# Nanobody mutations against a GxxExxY protein

The target was the GxxExxY protein from Candidatus Falkowbacteria bacterium RIFOXYC2_FULL_36_12.

Target sequence: MGIVITKLQKTTKDYENMSVDKLIYKDLSYVLNGIVFQVFKYHGPGYREKTYCQSLGKLLKQNNISFEEQYKVPLTLYSEKLSNRYFDFIIDDKIVIEVKVGKRLYQKDFDQVTEYLKLSGYKLGLLVLFGSEKADIYRILNNI

Starting nanobody, numbered sequentially along the chain: EVQLVESGGGLVQAGGSLRLSCVASGIDISDQLVAWYRQPPGNERDWVATIFNKAALTADSVKGRFTVSRDNAKNTLYLQMNSLEPEDTATYYCWDFLNDIWGQGTLVTVSS

Predicted structure:
Amino acid sequence: MGIVITKLQKTTKDYENMSVDKLIYKDLSYVLNGIVFQVFKYHGPGYREKTYCQSLGKLLKQNNISFEEQYKVPLTLYSEKLSNRYFDFIIDDKIVIEVKVGKRLYQKDFDQVTEYLKLSGYKLGLLVLFGSEKADIYRILNNI
Amino acid sequence: EVQLVESGGGLVQAGGSLRLSCVASGIDISDQLVAWYRQPPGNERDWVATIFNKAALTADSVKGRFTVSRDNAKNTLYLQMNSLEPEDTATYYCWDFLNDIWGQGTLVTVSS
Repeated sequence: MGIVITKLQKTTKDYENMSVDKLIYKDLSYVLNGIVFQVFKYHGPGYREKTYCQSLGKLLKQNNISFEEQYKVPLTLYSEKLSNRYFDFIIDDKIVIEVKVGKRLYQKDFDQVTEYLKLSGYKLGLLVLFGSEKADIYRILNNI
Repeated sequence: EVQLVESGGGLVQAGGSLRLSCVASGIDISDQLVAWYRQPPGNERDWVATIFNKAALTADSVKGRFTVSRDNAKNTLYLQMNSLEPEDTATYYCWDFLNDIWGQGTLVTVSS
């Protein structure tokens, strides 16, 4: 019934409290959360997006997770509502990942992922913020 | 001082089961990405499974036969291996990505 956005916390409590039936790609997406958090623990804050993405890619390979990096949006899907031609990862042809670095996410960041999910038919996006003190992950579900 | 110590390996007949343990010290395994790898004799290390909290991914070659779990109170990761095949013969390692720390390994031998 539309787009659902959920902020995921590092703690296991949020995962344990969610219904299994409501978690599309549950195990894959949660392991991806672990990968994101480990990248932040390794580097700490203050690096450029490229640095975090390189480490994410390395961890994806080490965990035998299939992915495409710097995914170019096909021209048949591109629209004026998308400011980005590229997304950082497509995981196992299932999950879109977009990485940002900064103090906060903006509505435009959510809008870009949301619009791409609607246009492509992908069901799940992870919008990742590597911030000054922590990494935040927002799960964006396309329930259309 | 971060250490990972595997145990539970041994000789088992095909079709049998083993449970491997990986005891961590110096880190809290409950918020770490931890993996099981295995190295068959004369071969490279192969990925077996990765766990973060209660969520796990498992290699296709062992899917449905191997299950990863952990006990946070004991700071221990487990690998339950069922329906073992001779091809599962290997030294099994646990690995913590953040610290790049491997255990010493535990040998599993599956006889036909």

All structures, and all verdicts on whether binding rose, fell or held steady, came from computation rather than measurement.

## 1. L98F

Binder L98, in CDR3, packed against target K41 and Y42. Replacing it with phenylalanine gave a poorer predicted binder, so the starting sequence remained the working design.

F98 reached the same residues, but binder D31 lost its salt bridge and backbone hydrogen bond to K41. The larger ring may have disturbed this corner of the interface without finding new partners.

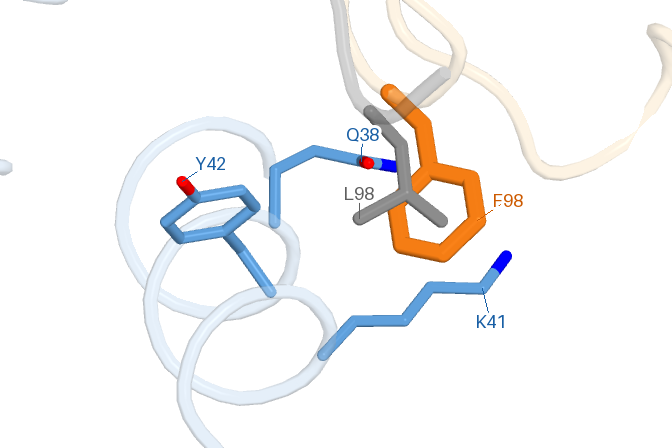
L98F beside target Q38, K41 and Y42, with the old side chain gray, the new one orange and target residues blue. The close-ups each come from a single predicted structure, whose polar contacts are dashed; some don't hold up in repeat predictions, and the text doesn't count them.

## 2. D28S, Q32E, N53G

In the binder's CDR1, D28 had no steady contact and Q32 hydrogen-bonded to target Q38. N53, in CDR2, rested on target T12. Predicted binding was about the same, and the working design was kept.

S28 stayed free, E32 preserved the bond to Q38, and G53 only grazed T12. Binder A55 gained contact with target D27, while binder D31 lost its salt bridge to K41. Apparently these side chains mattered little, or their effects cancelled.

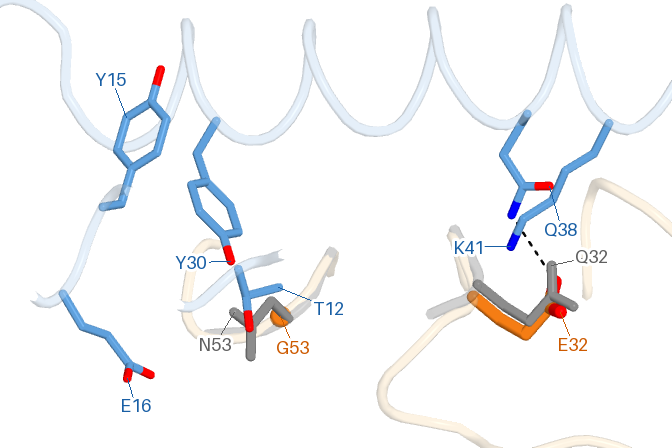
N53G and Q32E with target T12, Y15, E16, Y30, Q38 and K41.

## 3. T58Y, L98D

This mutant changed binder T58, a CDR2 residue with no steady contact, together with L98, which lay against target K41 and Y42. It was predicted to bind more weakly and was set aside.

Y58 found no partner. D98 hydrogen-bonded to target Q38 and touched K41, but left Y42. Binder Q32 gained a hydrogen bond to K41 and F97 reached Q38, while D31 lost its K41 salt bridge and L33 left Q38. The new contacts seemingly did not repay the losses, though neither mutation was isolated.

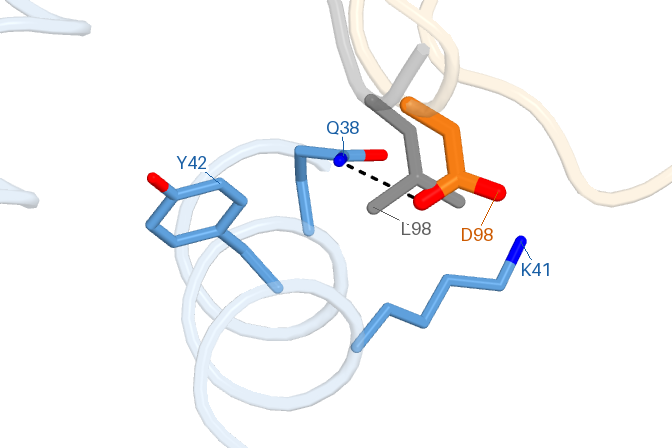
L98D near target Q38, K41 and Y42.

## 4. F52L, L98F

Binder F52, in CDR2, covered target G34 and F37, and L98 touched target K41 and Y42. The double mutant was a much poorer predicted binder and was dropped.

No reliable pose emerged. L98F alone had cost less, which suggested that F52L added to the damage. Glycine leaves an open patch on a helix, and a flat ring may cover it better than a branched leucine.

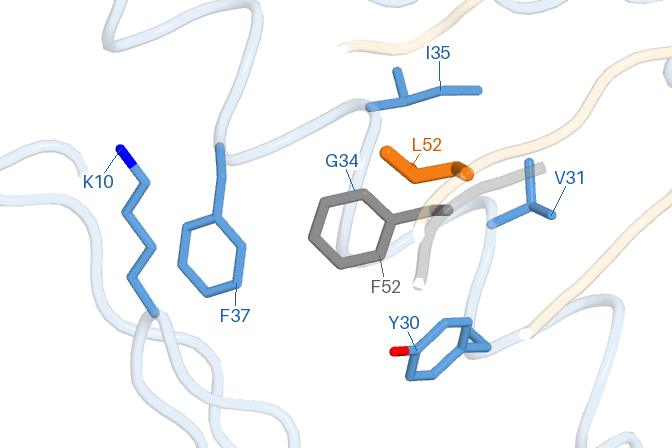
F52L with target K10, Y30, V31, G34, I35 and F37.

## 5. I29L, N53L

Binder I29, in CDR1, made no lasting contact, whereas N53 packed on target T12. With leucine at both positions, the nanobody was predicted to bind more tightly and became the working design.

Neither leucine touched the target steadily, but binder Q32 gained a hydrogen bond to target K41. A change in how the loops sat could have been responsible; the contacts did not show which mutation helped.

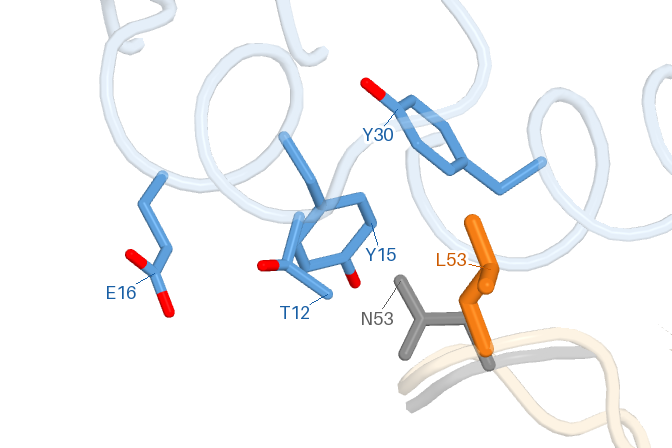
N53L near target T12, Y15, E16 and Y30.

## 6. L98D

In the new working design, binder L98 packed against target Q38, K41 and Y42. Aspartate here, with no other change, gave a much poorer predicted binder that was not kept.

D98 touched Q38 and K41 without hydrogen-bonding to either, and no longer reached Y42. Binder D31 also lost its salt bridge and backbone bond to K41. In this setting, the carboxylate probably gave up nonpolar packing with no polar bond in return.

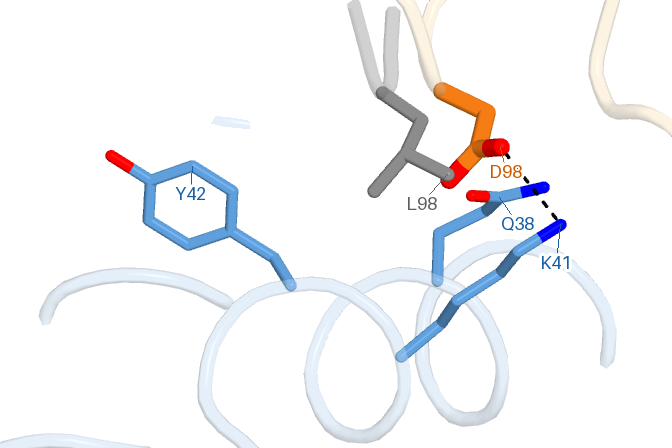
L98D alongside target Q38, K41 and Y42.

## 7. D31G, A55E, L57I

Binder D31 held target K41 through a salt bridge and a backbone hydrogen bond. In CDR2, A55 lay against target Y15 and Y30, and L57 against D27, L28, V31 and I65. The mutant was predicted to bind far more weakly, leaving the working design unchanged.

It could not be placed with confidence. Losing the salt bridge, putting a larger acidic residue near target D27, or reshaping the hydrophobic contact at 57 could each have contributed.

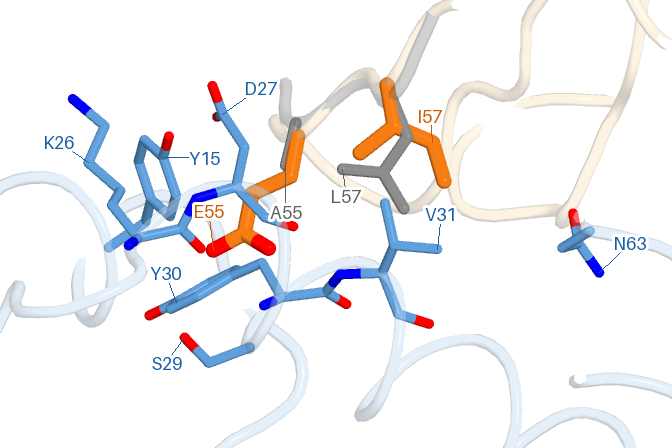
L57I and A55E, overlaid on the earlier pose, with target Y15, K26, D27, S29, Y30, V31 and N63.

## 8. F97Y

Binder F97, in CDR3, sat against target Q38, L59 and N63. Adding a hydroxyl to its ring made a poorer predicted binder, so phenylalanine stayed.

Y97 kept L59 and N63 and hydrogen-bonded to the latter, but lost Q38. Binder F52 gained contact with target N33. Accommodating the hydroxyl may have shifted the ring from its preferred seat, at a cost the new bond did not cover.

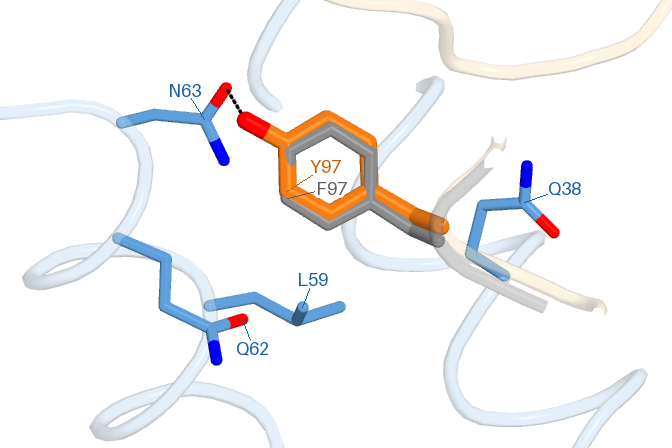
F97Y among target Q38, L59, Q62 and N63.

## 9. A55P, L57I, F97Q

Before mutation, binder A55 touched target Y15 and Y30, L57 touched D27, L28, V31 and I65, and F97 touched Q38, L59 and N63. The combination was predicted to bind much more weakly and was discarded.

P55 traded Y15 for target K26 and D27, I57 lost L28, and Q97 had only a hydrogen bond to N63. Binder D31 gained a salt bridge to target K10 and L53 reached Y30, but Q32 lost its bond to K41. Reduced hydrophobic packing was a plausible cause, though it could not be assigned to one mutation.

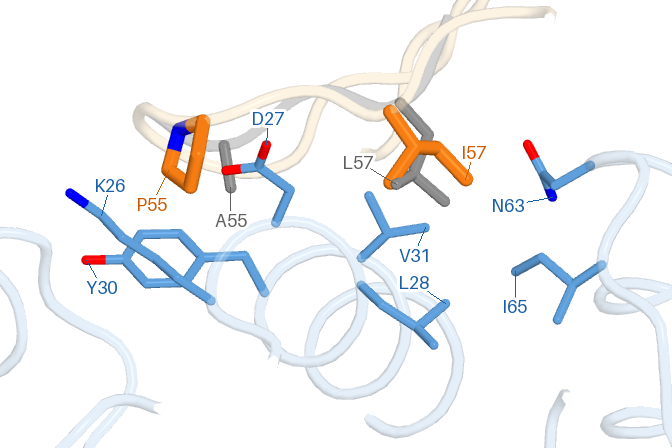
L57I and A55P with target K26, D27, L28, Y30, V31, N63 and I65.

## 10. L33Y, A55G, L98F

Binder L33, in CDR1, fitted against target G34, I35 and Q38. A55 contacted target Y15 and Y30, and L98 contacted Q38, K41 and Y42. This mutant was a far poorer predicted binder and was not carried forward.

Its pose was too uncertain to read contacts from. Tyrosine may have been too bulky against the helix, and glycine may have loosened CDR2. L98F had also been unfavorable by itself in the starting design.

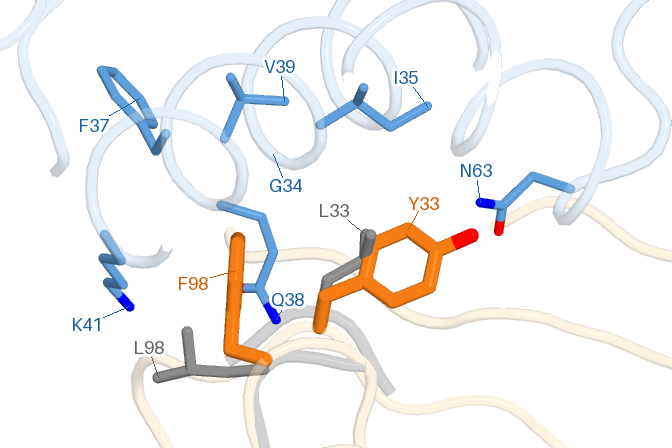
L98F and L33Y, overlaid on the earlier pose, with target G34, I35, F37, Q38, V39, K41 and N63.

## 11. A56T, L98D, N99H

Binder A56, in CDR2, only brushed target D27 and V31. L98 packed on target Q38, K41 and Y42, and its CDR3 neighbor N99 had no steady partner. The result was a better predicted binder, which took over as the working design.

The backbone of T56 hydrogen-bonded to D27, and D98 bonded to Q38 through both backbone and side chain. H99 made no steady contact. Binder F52 reached target N33 and L53 reached T11 and Y30, while D31 let go of K41 and L57 of D27.

Since L98D alone had been strongly unfavorable, A56T, N99H or both made the difference, perhaps by positioning the loops so that aspartate could engage Q38 fully.

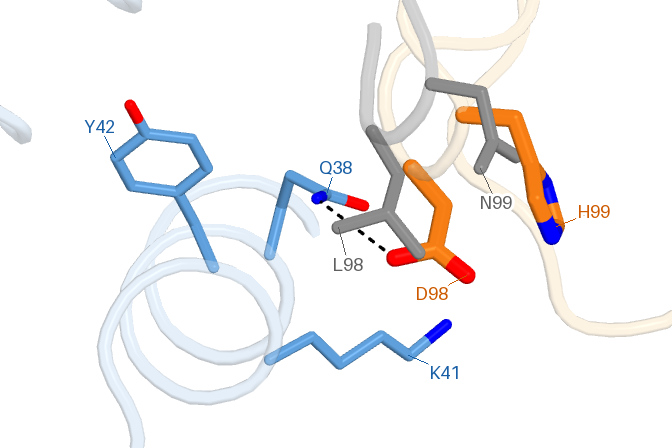
L98D and N99H near target Q38, K41 and Y42.

## 12. D31V, D98Y

Binder D31 now rested on target K10, and D98 was hydrogen-bonded to target Q38. Replacing both acids gave a mutant predicted to bind far more weakly, and it was dropped.

The nanobody took a different pose. The backbone of V31 bonded to target Y30, while Y98 packed on Y30 and bonded to the backbones of target T12, Y30 and G34. The rearrangement suggested that the larger, uncharged pair did not suit the original binding mode.

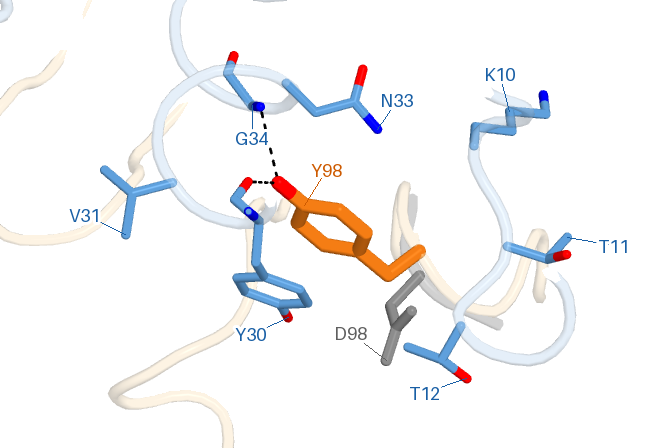
D98Y, with the earlier binder overlaid on the mutant's pose, beside target K10, T11, T12, Y30, V31, N33 and G34.

## 13. T56N, F97G

The backbone of binder T56 bonded to target D27. F97 packed on target Q38, L59 and Q62, with a backbone bond to Q38. A much poorer predicted binder resulted, and the working design stood.

No dependable pose was found. Glycine removed the ring and probably made CDR3 more flexible, although T56N could have shared the blame.

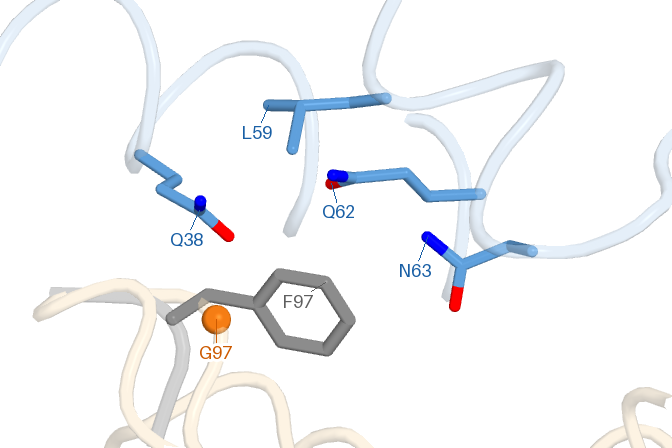
F97G with target Q38, L59, Q62 and N63.

## 14. F97P

Binder F97, with its ring against target Q38, L59 and Q62 and its backbone bonded to Q38, was changed to proline. The mutant was predicted to bind much more weakly and was rejected.

P97 touched only Q38. Binder D98 gained a salt bridge to target K41, but Q32 lost its bond to K41, T56 its bond to D27, and K54 its contact with T12. Proline lacks both the aromatic surface and a backbone NH, which likely unsettled the wider interface.

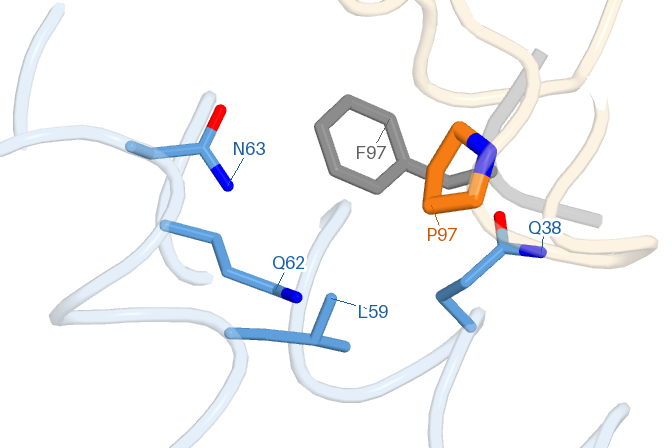
F97P beside target Q38, L59, Q62 and N63.

## 15. D98S

Binder D98 packed on target Q38 and bonded to it through backbone and side chain. The serine version was a poorer predicted binder, so aspartate was retained.

S98 kept only the backbone bond, and binder T56 lost its bond to target D27. Binder F97 exchanged target Q62 for N63. Serine was probably too short to reproduce the carboxylate's hold on Q38.

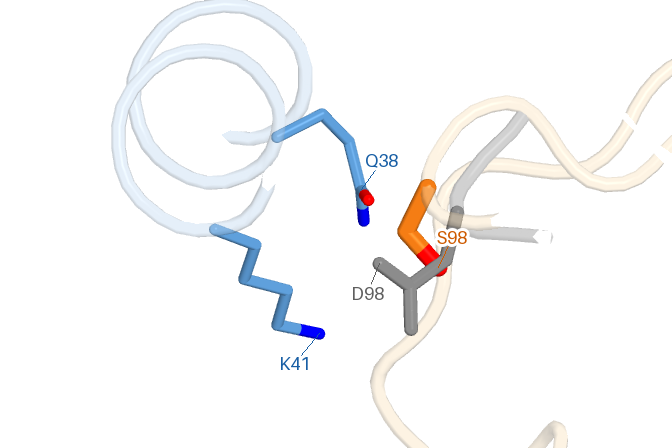
D98S next to target Q38 and K41.

## 16. D100E

Binder D100, in CDR3, had no steady contact with the target. Lengthened to glutamate, it gave a mutant predicted to bind more tightly, which became the working design.

E100 just reached target Y42 and K58. Binder F97 gained target N63, and L53 lost Y30. The longer acid may have felt more attraction from K58, but no steady salt bridge appeared, so the contacts explained the gain only partly.

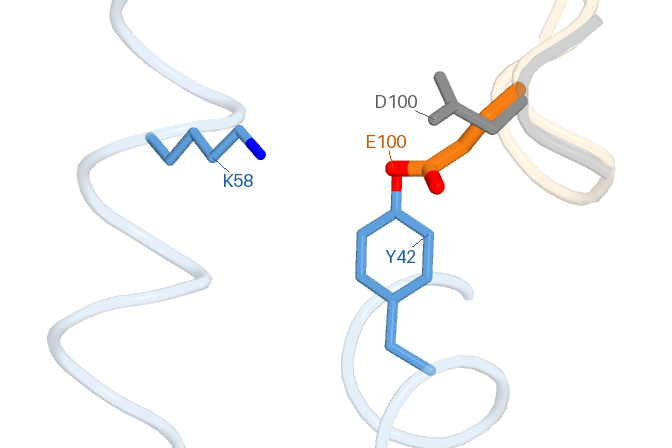
D100E with target Y42 and K58.

## 17. F52D

Binder F52 packed against target K10, G34 and F37. With aspartate in its place, the nanobody was a far poorer predicted binder, and the mutation was discarded.

The complex could not be modelled confidently. A small charged group probably could not replace the ring over G34 and F37, even with K10 nearby, in keeping with the earlier mutant carrying F52L.

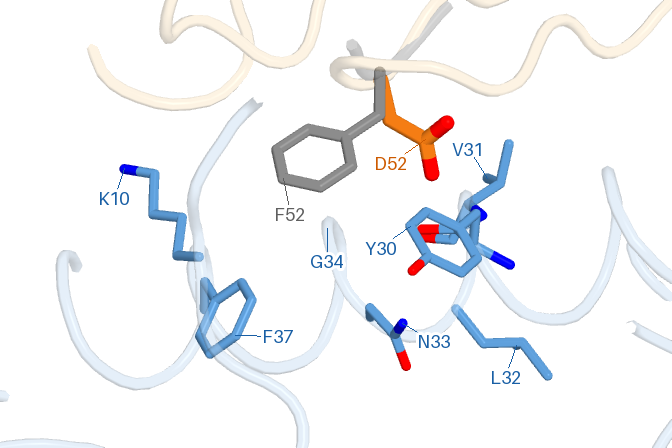
F52D, overlaid on the earlier pose, with target K10, Y30, V31, L32, N33, G34 and F37.

## 18. F97M, D98W

Binder F97 packed on target Q38, L59, Q62 and N63 and made a backbone bond to Y42, while D98 held Q38. This mutant was predicted to bind far more weakly, and the working design was kept.

M97 retained only L59 and N63, and W98 packed on Q38 and Y42 without hydrogen bonds. Binder E100 gained a salt bridge to target K58, but Q32 and T56 lost their bonds to K41 and D27. Hydrophobic bulk apparently could not replace the fit of the original pair.

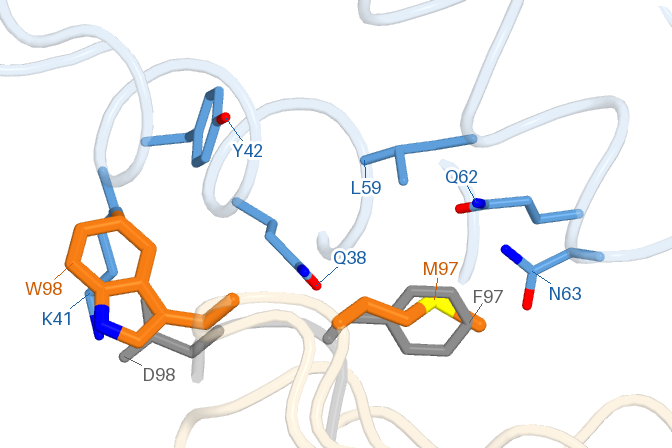
F97M and D98W with target Q38, K41, Y42, L59, Q62 and N63.

## The final design and what the target favors

The best design was mutant 16, carrying I29L, N53L, A56T, L98D, N99H and D100E. It was predicted to bind far more tightly than the starting nanobody, with a confidently modelled interface.

Final sequence: EVQLVESGGGLVQAGGSLRLSCVASGIDLSDQLVAWYRQPPGNERDWVATIFLKATLTADSVKGRFTVSRDNAKNTLYLQMNSLEPEDTATYYCWDFDHEIWGQGTLVTVSS

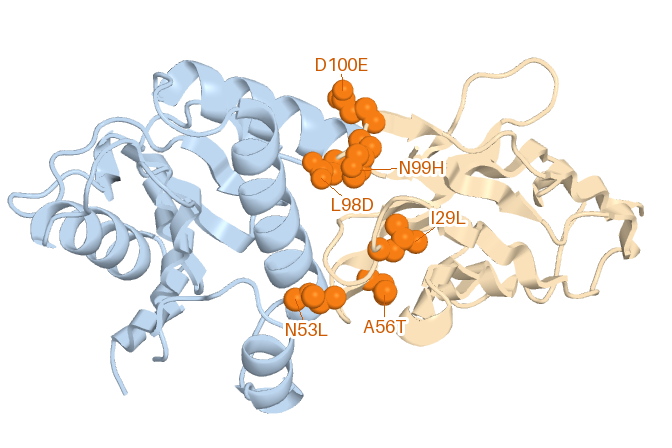
The whole final complex, with the target pale blue, the binder pale orange and side chains that differ from the start as orange spheres.

The predictions favored phenylalanine at binder position 52, over target G34 and F37, and at 97, against target Q38, L59, Q62 and N63. Binder L33 on target G34 and I35, A55 on Y15 and Y30, and L57 on L28, V31 and I65 added nonpolar packing. These were changed only in combinations, so their individual importance was less certain.

Polar contacts surrounded this core: binder Q32 to target K41, K54 to E16, and the T56 backbone to D27. Binder Y37, W47 and T50, never varied, met target Q62 to N64. Aspartate at binder 98, bonded to target Q38, was favored only alongside T56 and H99; without them, leucine did better. At binder 100, glutamate near target K58 was preferred to aspartate.

The predictions argued against replacing either phenylalanine, placing an aromatic residue at 98, or trading close packing for an isolated hydrogen bond or salt bridge.